Reworking an antibody interface against a DUF4936 family protein

The target is a DUF4936 family protein from Undibacterium, possibly a single domain of it: MDCYIYYKAPEASSRQVQVCVQRLFRYLLDHHAVMNNAPLQMPILQRRPESEHGVQTWMEVYRNIPENFAHLAQDAAIASGIIEFLVGDRRLEYFIDADGN

The starting binder is an antibody Fv, made of heavy and light variable domains: VH: QVQLPESGPRLVKPSETLSLTCSVSGELRISPFDVDTWIRQHPGKGLEWIGNIYYGGLAVYSPSLKTRLTISIDTSKNQFYLRLNSATAADTAVYYCARILDLFSKNDLGDEGLNVWGQGTTVTVSS VL: DIVMTQSPLSLPVTPGEPASISCRSSQSLDKNEILIELDWYLQKPGQSPQLLIYLVTFRHSGVPDRFSGSGSGTYFTLKISRVEAEDVGVYYCMQSFQASYTFGQGTKVEIK

Backbone model:
């Protein structure tokens, strides 16, 4: 199961978003490795190439997540302070492979 | 201004435990993302990462040292610690503590990376 | 572990001239698309290391704008547009993309 988390932020906050996400990813990787004695797959931060009216769209991609990952990721995002730089909500969607994986 | 003085014995005998303390002072913000770091530098060599510890006590270790290494934190004293068991001459180095300072001001971007360093302390492992 | 290889290891410079230091990683640091956890540190003689550049291009507070970083994938560069006498010391790149964090061997910058 994969998790996609996306949100919008002002272009002027691009550096802050990157710093918050770098800390968020590092924490999630370290926490998972210690608590599960197994590495989390490296998460990916992507951005739409276009900026619309000074607002960028960001996406975090987490592959092969464990059960309850969304709860950990949401708590970590709040603690990172990223929420204060966002326009609107931080949205989450789950996907599986088309063959049911 | 955050300061991170290192302290501990400067001479350690082989097979004994190398123990260091990093005392954190200055204005601090407590966050689960605060990361305290140990780095060492062997004589005439480059920098080597030893390990990290988060405010909540989660520690991550260099694989080459992991079997001998413990990093811990006492938040009530604003101190974090390095213990390296079974010391050998190869552990002779200058030991630094460093911090990724959490910079969440709602109106300001802080830096990332190891942006605060202690002055370093030399530890010699010899008979 | 990701091996970080710096070039050159020794860089004699003349004040006022540009300087460039390269850092190559044994594997790509940009599989995270945008986040490239590559930093540059300067250790001046007799001092602790100090942060210069983080996330490839961002200057730490108080770092002069004559310092700039660039790169992607496996190849990164620190440039000094006009070297000053105070810029002498050993420069290190570091990756924090993957624990264990690793440093380059260092590049010693000194006045000719």
């Amino acid at each position: 199961m994969d998790c996609y988390i996306y949100y919008k932020a002002p272009e002027a906050s691009s550096r802050q978003v990157q710093v918050c996400v770098q800390r968020l990813f590092r924490y999630l990787l370290d926490h998972h490795a210690v608590m599960n004695n197994a590495p989390l797959q490296m998460p990916i931060l992507q951005r739409r190439p276009e900026s619309e009216h000074g607002v960028q769209t960001w996406m975090e991609v987490y592959r092969n997540i464990p059960e309850n990952f969304a709860h950990l990721a949401q708590d970590a995002a709040i603690a990172s302070g990223i929420i204060e730089f966002l326009v609107g909500d931080r949205r989450l969607e789950y996907f599986i492979d088309a063959d049911g994986n | 201004q955050v300061q991170l003085p290192e302290s501990g014995p400067r001479l350690v005998k082989p097979s004994e435990t190398l123990s260091l303390t990093c005392s954190v002072s200055g204005e601090l913000r407590i966050s689960p993302f605060d990361v305290d770091t140990w780095i060492r530098q062997h004589p005439g060599k480059g920098l080597e990462w030893i390990g990290n510890i988060y405010y909540g006590g989660l520690a991550v270790y260099s694989p080459s040292l992991k079997t001998r290494l413990t990093i811990s934190i006492d938040t009530s004293k604003n101190q974090f610690y390095l213990r390296l068991n079974s010391a050998t001459a190869a552990d002779t180095a200058v030991y630094y503590c460093a911090r990724i300072l959490d910079l969440f001001s709602k109106n300001d971007l802080g830096d990332e990376g190891l942006n605060v360093w202690g002055q370093g302390t030399t530890v010699t492992v010899s008979s | 572990d990701i091996v970080m290889t710096q070039s050159p290891l020794s860089l004699p410079v003349t004040p006022g001239e540009p300087a460039s230091i390269s850092c190559r990683s044994s594997q790509s640091l940009d599989k995270n698309e945008i986040l490239i956890e590559l930093d540059w540190y300067l250790q001046k003689p007799g001092q602790s290391p100090q942060l210069l550049i983080y996330l490839v291009t961002f200057r730490h507070s108080g770092v002069p704008d004559r310092f700039s970083g660039s790169g992607s994938g496996t190849y990164f560069t620190l440039k000094i547009s006009r070297v000053e006498a105070e810029d002498v010391g050993v420069y290190y790149c570091m990756q924090s993309f993957q624990a264990s964090y690793t440093f380059g061997q260092g590049t010693k910058v000194e006045i000719k």

The site centers on a target helix bearing Gln22, Arg23, Arg26 and Asp30, flanked by a second helix at Ala79 and a strand around Leu45. Antibody residues are labeled heavy or light and numbered sequentially along each chain; unlabeled residues are the target's. All structures and binding changes here are computed predictions, not observations. Each trial makes swaps in the parent sequence, the best design so far.

The first trial combines heavy Leu58Pro and Leu109Phe, and is predicted to bind worse. Heavy Leu58, in CDR-H2, lies against Asp30, His31 and Val34, whereas proline misses Asp30. In CDR-H3, heavy Phe109 keeps Arg15 and Val19 but gives up Gln16. Either loss could matter, and the parent stays.

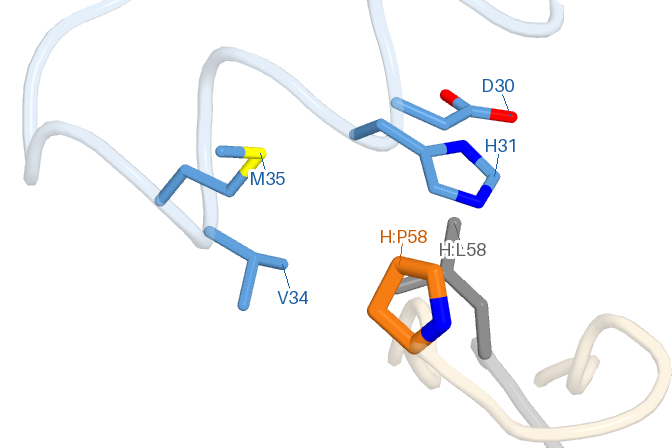
Heavy Leu58Pro beside Asp30, His31, Val34 and Met35, with the old side chain gray, the new one orange and the target's residues blue. These views use one predicted model apiece and draw its polar contacts as dashes; only those that persist from model to model count as bonds in the text.

Heavy Leu58Val with Lys106Thr scores far below the parent. The old residues touched the Asp30–Val34 stretch and Glu84, respectively. Both replacements are shorter and branch close to the backbone, which may limit their reach, but the variant has no reliable placement from which to judge.

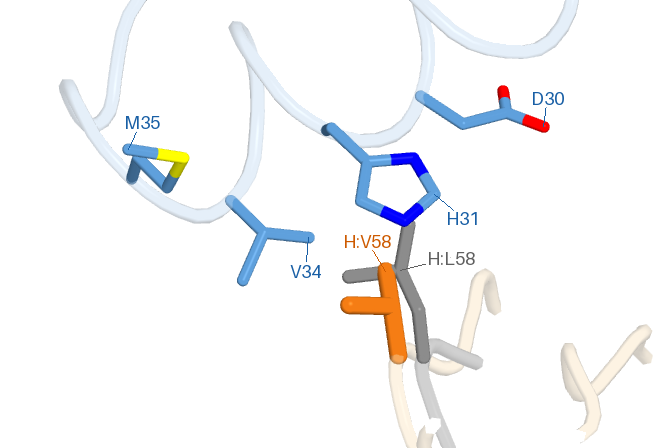
Heavy Leu58Val near Asp30, His31, Val34 and Met35.

Light Glu33Phe with Phe58Gly is a better predicted binder. In CDR-L1, light residue 33 leaves Ile44 and Gln46 for Gln22, Leu29 and Met42, a partly nonpolar surface that plausibly suits a ring. In CDR-L2, glycine surrenders the contact with Arg15. The antibody shifts, and light Ile34 gains Val21, Phe25 and a backbone hydrogen bond to Gln22. Both swaps enter the parent sequence.

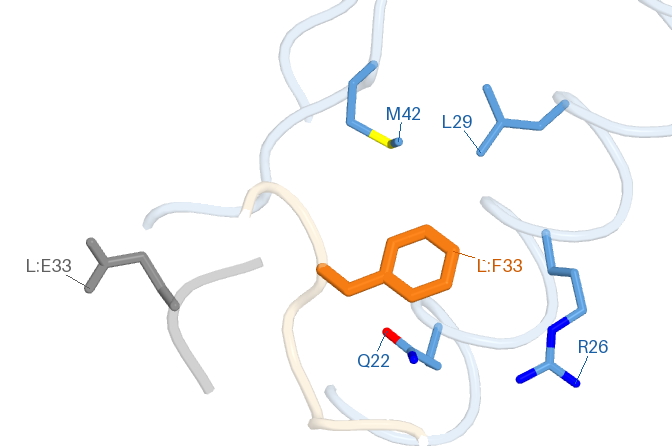
Light Glu33Phe with Gln22, Arg26, Leu29 and Met42, the old binder overlaid on the new pose.

Heavy Phe104Gln with light Ser96Ala leaves predicted binding about unchanged. Heavy residue 104 trades Arg23 for Gln16 and Val19, while light residue 96 goes from grazing Arg26 to hydrogen bonding with it through the backbone. Light Leu35 loses its packing on Gln22, so gains and losses may cancel. Neither swap is kept.

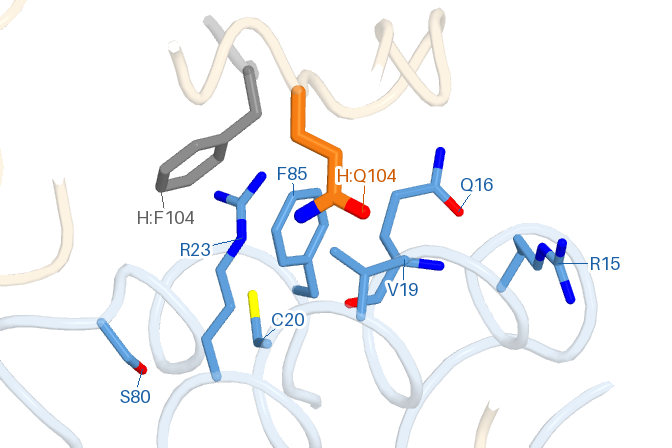
Heavy Phe104Gln among target residues including Gln16, Val19 and Arg23.

Heavy Tyr54Ile, Leu58Met and Val60Leu, together with light Ile34Leu, are computed to be strongly unfavorable. No trustworthy complex emerges. The original heavy residues all met Asp30, with tyrosine donating a hydrogen bond that isoleucine cannot. Light Ile34 sat against Val21, Phe25 and Leu45, so both chains' footholds are altered at once.

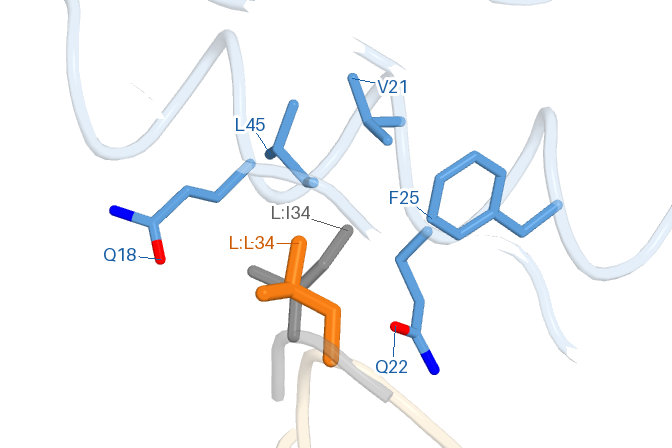
Light Ile34Leu beside Gln18, Val21, Gln22, Phe25 and Leu45.

Heavy Leu58Phe with Asp102His scores level with the parent. The ring retains leucine's partners and adds Tyr27 and Met35, while histidine replaces a salt bridge to Arg23 with a hydrogen bond and packing. Broader coverage may offset the lost charge pair. The parent is retained.

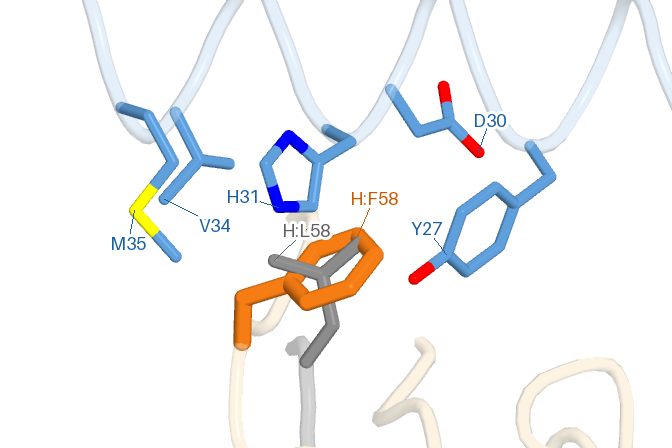
Heavy Leu58Phe with Tyr27, Asp30, His31, Val34 and Met35.

Heavy Tyr54Ile with Leu109Met is a much poorer predicted binder, and its position on the target is uncertain. Methionine preserves the nonpolar character of the leucine that met Arg15 and Val19. Isoleucine removes both the ring against Tyr27 and the hydroxyl bonded to Asp30, making it the likelier culprit.

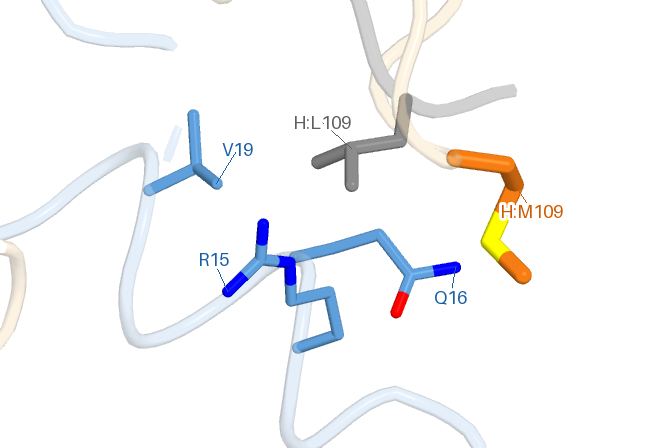
Heavy Leu109Met near Arg15, Gln16 and Val19.

Light Phe33Asn with Leu35Phe is predicted to stabilize the complex. Asparagine leaves the Leu29 and Met42 surface for Ile44, and light Phe35 covers Gln18, Val19 and Gln22, as leucine did. Light Asn32 regains its backbone pairing with Leu45 and packs against Phe25, while heavy Asp34 forms a salt bridge with Arg23. The benefit may come from how the loop settles rather than from either side chain alone. This pair is carried forward.

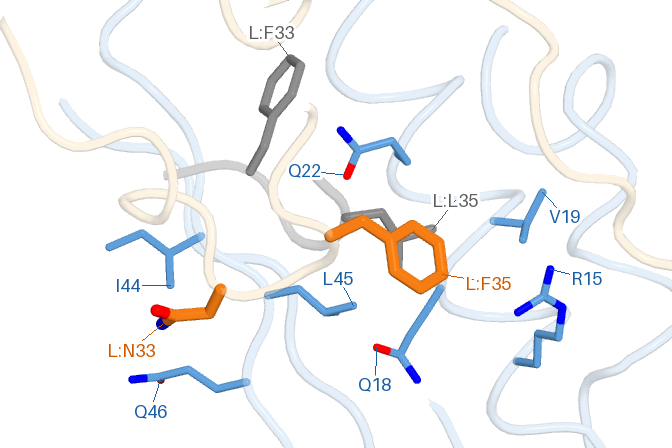
Light Leu35Phe and Phe33Asn with Gln18, Val19, Gln22 and the Ile44–Gln46 strand.

Heavy Ser31Asn and Leu101Arg, with light Ile34Asp and Glu37Tyr, are predicted to bind far worse. Heavy Asn31 only brushes Arg23, and heavy Arg101 loses leucine's contacts with Arg26. Light Asp34 withdraws from Val21, Phe25 and Leu45, as one might expect of a charge facing nonpolar groups. Light Tyr37 still touches Gln22 and Arg26 but lacks glutamate's hydrogen bond and salt bridge.

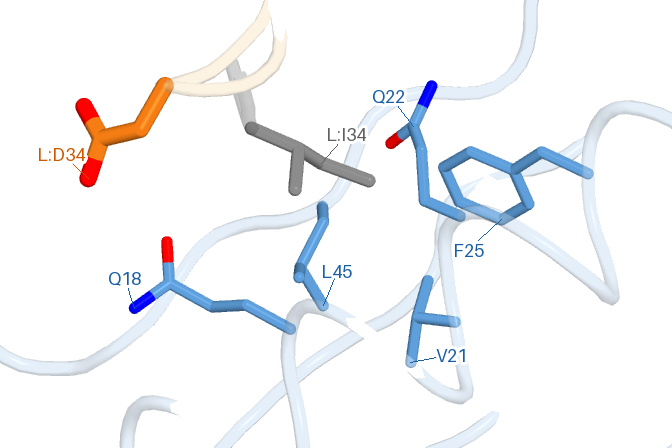
Light Ile34Asp beside Gln18, Val21, Gln22, Phe25 and Leu45.

Heavy Ser31Gly, Tyr54Phe, Leu101Val and Phe104Asn together score well below the parent and yield no dependable pose. Phenylalanine cannot make tyrosine's hydrogen bond to Asp30. The other swaps shrink side chains near Arg23, Arg26 and Val19, however, so the hydroxyl's role is not isolated.

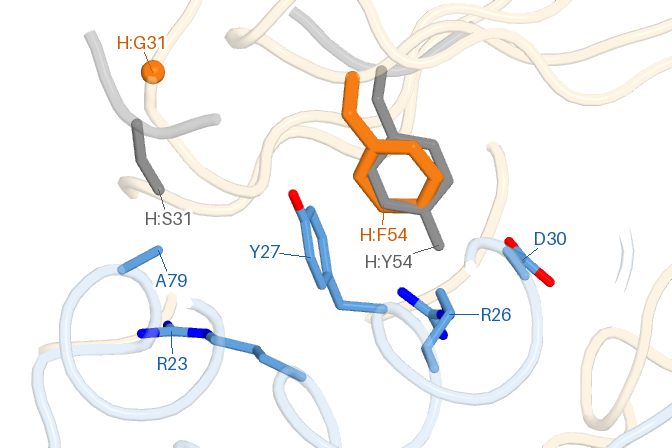
Heavy Tyr54Phe and Ser31Gly with Arg23, Arg26, Tyr27, Asp30 and Ala79.

Heavy Phe33Pro and Leu101Asp, with light Asn32Gly and Glu37Gln, are predicted to destabilize the complex greatly. The antibody moves, and proline keeps only Arg23 and Ser80 from the ring's broad footprint. Heavy Asp101 loses Arg26 despite its complementary charge. Light Gly32 drops the pairing with Leu45, perhaps through added flexibility, and neutral light Gln37 forfeits the Arg26 salt bridge.

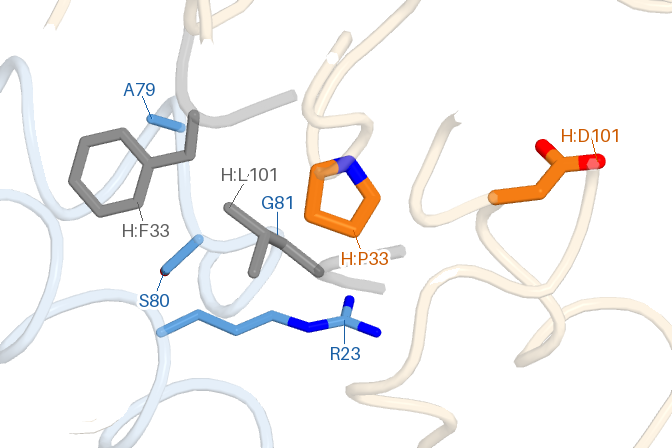
Heavy Phe33Pro and Leu101Asp with Arg23, Ala79, Ser80 and Gly81, the old binder overlaid on the new pose.

Heavy Phe33Ala, Lys106Arg and Glu112Asp, with light Lys31Phe, are computed to be favorable. In CDR-H1, alanine touches only Ala79, yet heavy Ser31 now hydrogen bonds to that residue's backbone, and heavy Tyr54 gains His31 and a bond to the Arg26 backbone. Removing the ring may let these loops sit closer. Light Phe31 rests on Met42, which lysine only skimmed, while heavy Arg106 and Asp112 make no lasting contact. All four join the parent sequence, with their separate contributions unknown.

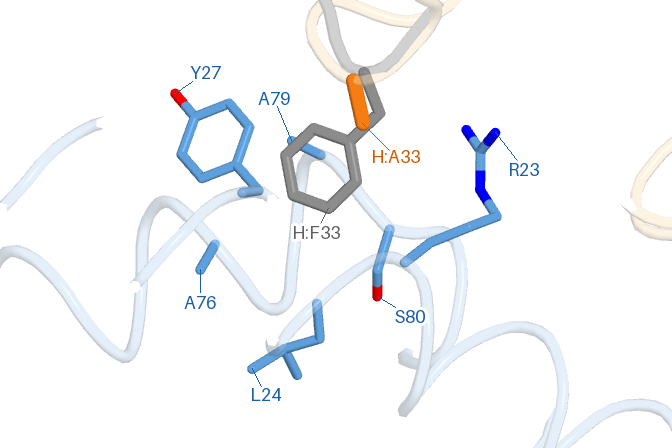
Heavy Phe33Ala with Arg23, Leu24, Tyr27, Ala76, Ala79 and Ser80.

Heavy Leu58Val with Leu109Pro is predicted to bind much worse. Valine keeps His31 and Val34 but misses Asp30, and heavy Ser31 loses its bonds to Arg23 and Ala79. Heavy residue 109 has no stable contact before or after, so any effect of proline is probably on loop shape.

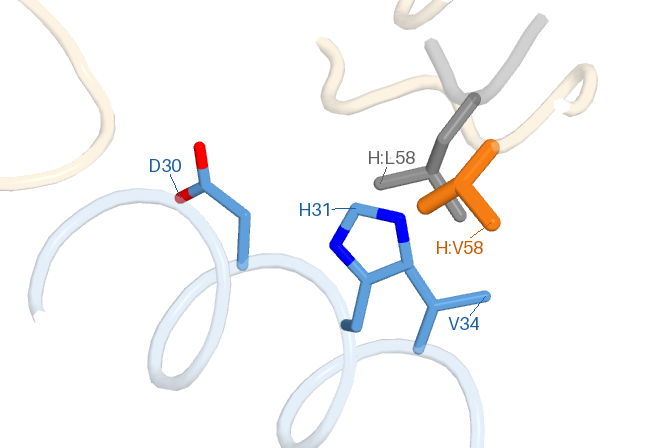
Heavy Leu58Val beside Asp30, His31 and Val34.

Heavy Leu58Val with Leu101Gly also scores far below the parent. Asp30 again slips out of valine's reach, and glycine removes a marginal contact with Arg26. Valine has accompanied a large predicted loss with each different partner swap, which suggests it is too short here, although it is never tested alone.

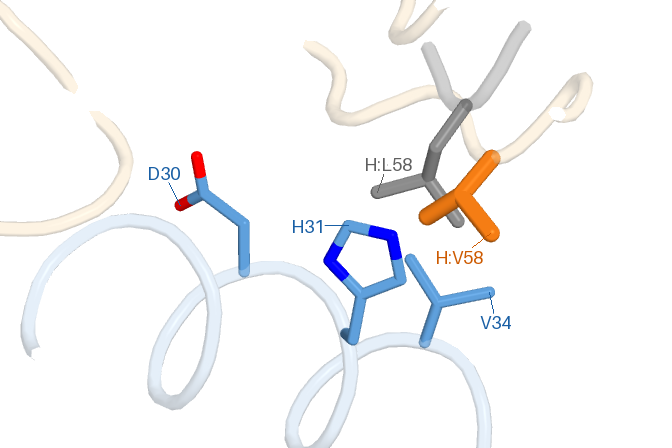
Heavy Leu58Val with Asp30, His31 and Val34.

Heavy Ile100Phe with light Gly58Asn is a far poorer predicted binder. Neither old residue held the target; now the ring reaches Arg26 and asparagine grazes Arg15. Meanwhile, heavy Ser31 loses its bond to Arg23, heavy Pro32 leaves Ala79 and heavy Leu103 leaves Gln22. The added bulk may disturb the existing fit.

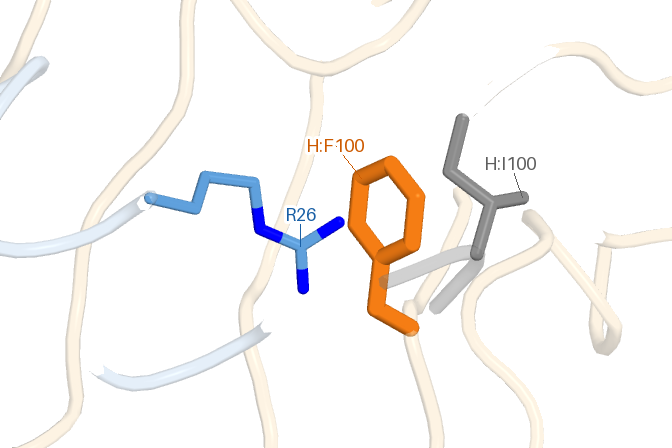
Heavy Ile100Phe next to Arg26, the old binder overlaid on the new pose.

Heavy Ser31Val, with light Phe31Leu, Asn33Ser and Tyr101Lys, is computed to be very unfavorable. Valine has no hydroxyl to bond with Arg23 and Ala79, leucine scarcely reaches Met42, and serine loses a faint contact with the strand. Light Lys101 gains a salt bridge to Asp30, apparently too little compensation, as heavy Tyr54 also loses His31 and the Arg26 backbone.

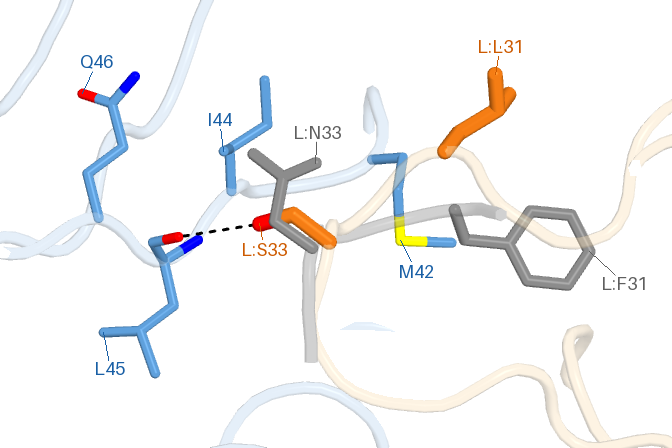
Light Phe31Leu and Asn33Ser with Met42, Ile44, Leu45 and Gln46.

Heavy Tyr54Phe and Phe104Ile, with light Ile34Val and Tyr101Ser, are predicted to destabilize the complex severely, leaving no credible arrangement to inspect. Heavy residue 54 loses the hydroxyl suited to bonding with Asp30 and the Arg26 backbone. The other swaps trim side chains facing Val19, the Val21–Phe25 patch and, loosely, Arg26, so the cause cannot be pinned down.

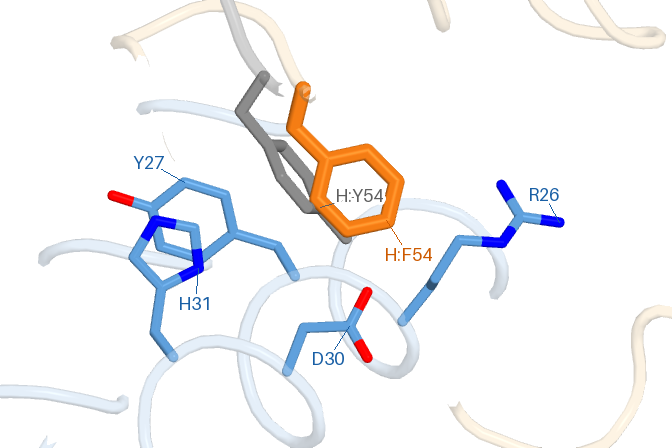
Heavy Tyr54Phe with Arg26, Tyr27, Asp30 and His31, the variant overlaid on the earlier design's pose.

The best design carries heavy Phe33Ala, Lys106Arg and Glu112Asp, and light Lys31Phe, Glu33Asn, Leu35Phe and Phe58Gly. It has a confidently modeled interface and is predicted to bind far better than the start. Its sequence is: VH: QVQLPESGPRLVKPSETLSLTCSVSGELRISPADVDTWIRQHPGKGLEWIGNIYYGGLAVYSPSLKTRLTISIDTSKNQFYLRLNSATAADTAVYYCARILDLFSRNDLGDDGLNVWGQGTTVTVSS VL: DIVMTQSPLSLPVTPGEPASISCRSSQSLDFNNIFIELDWYLQKPGQSPQLLIYLVTGRHSGVPDRFSGSGSGTYFTLKISRVEAEDVGVYYCMQSFQASYTFGQGTKVEIK

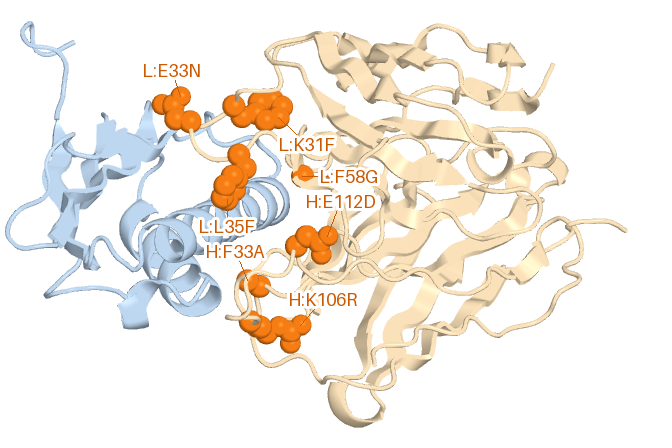
The final complex, with the target pale blue, the binder pale orange and side chains that differ from the start as orange spheres.

The predictions favor a binder that grips the central helix with both chains, though swaps made in groups leave each position's role an inference. On the heavy chain, they favor tyrosine at 54 for its ring and hydroxyl, and leucine at 58 to span Asp30, His31 and Val34, with phenylalanine apparently tolerated. Heavy Ser31 and a small residue at 33 suit the surface near Ala79, and acidic heavy Asp34 pairs with Arg23. Every variant replacing heavy Leu101 scores far lower, although its final contact is slight.

On the light chain, the predictions favor Ile34 against Val21, Phe25 and Leu45, with Asn32 pairing with the strand. Aromatic residues at light 31, 35 and 97 cover Met42, Val19 and Phe25, while light Glu37 engages Gln22 and Arg26. The changes to avoid are removing the heavy Tyr54 hydroxyl, shortening heavy Leu58, putting a charge at light 34, neutralizing light Glu37, and adding bulk that displaces established contacts.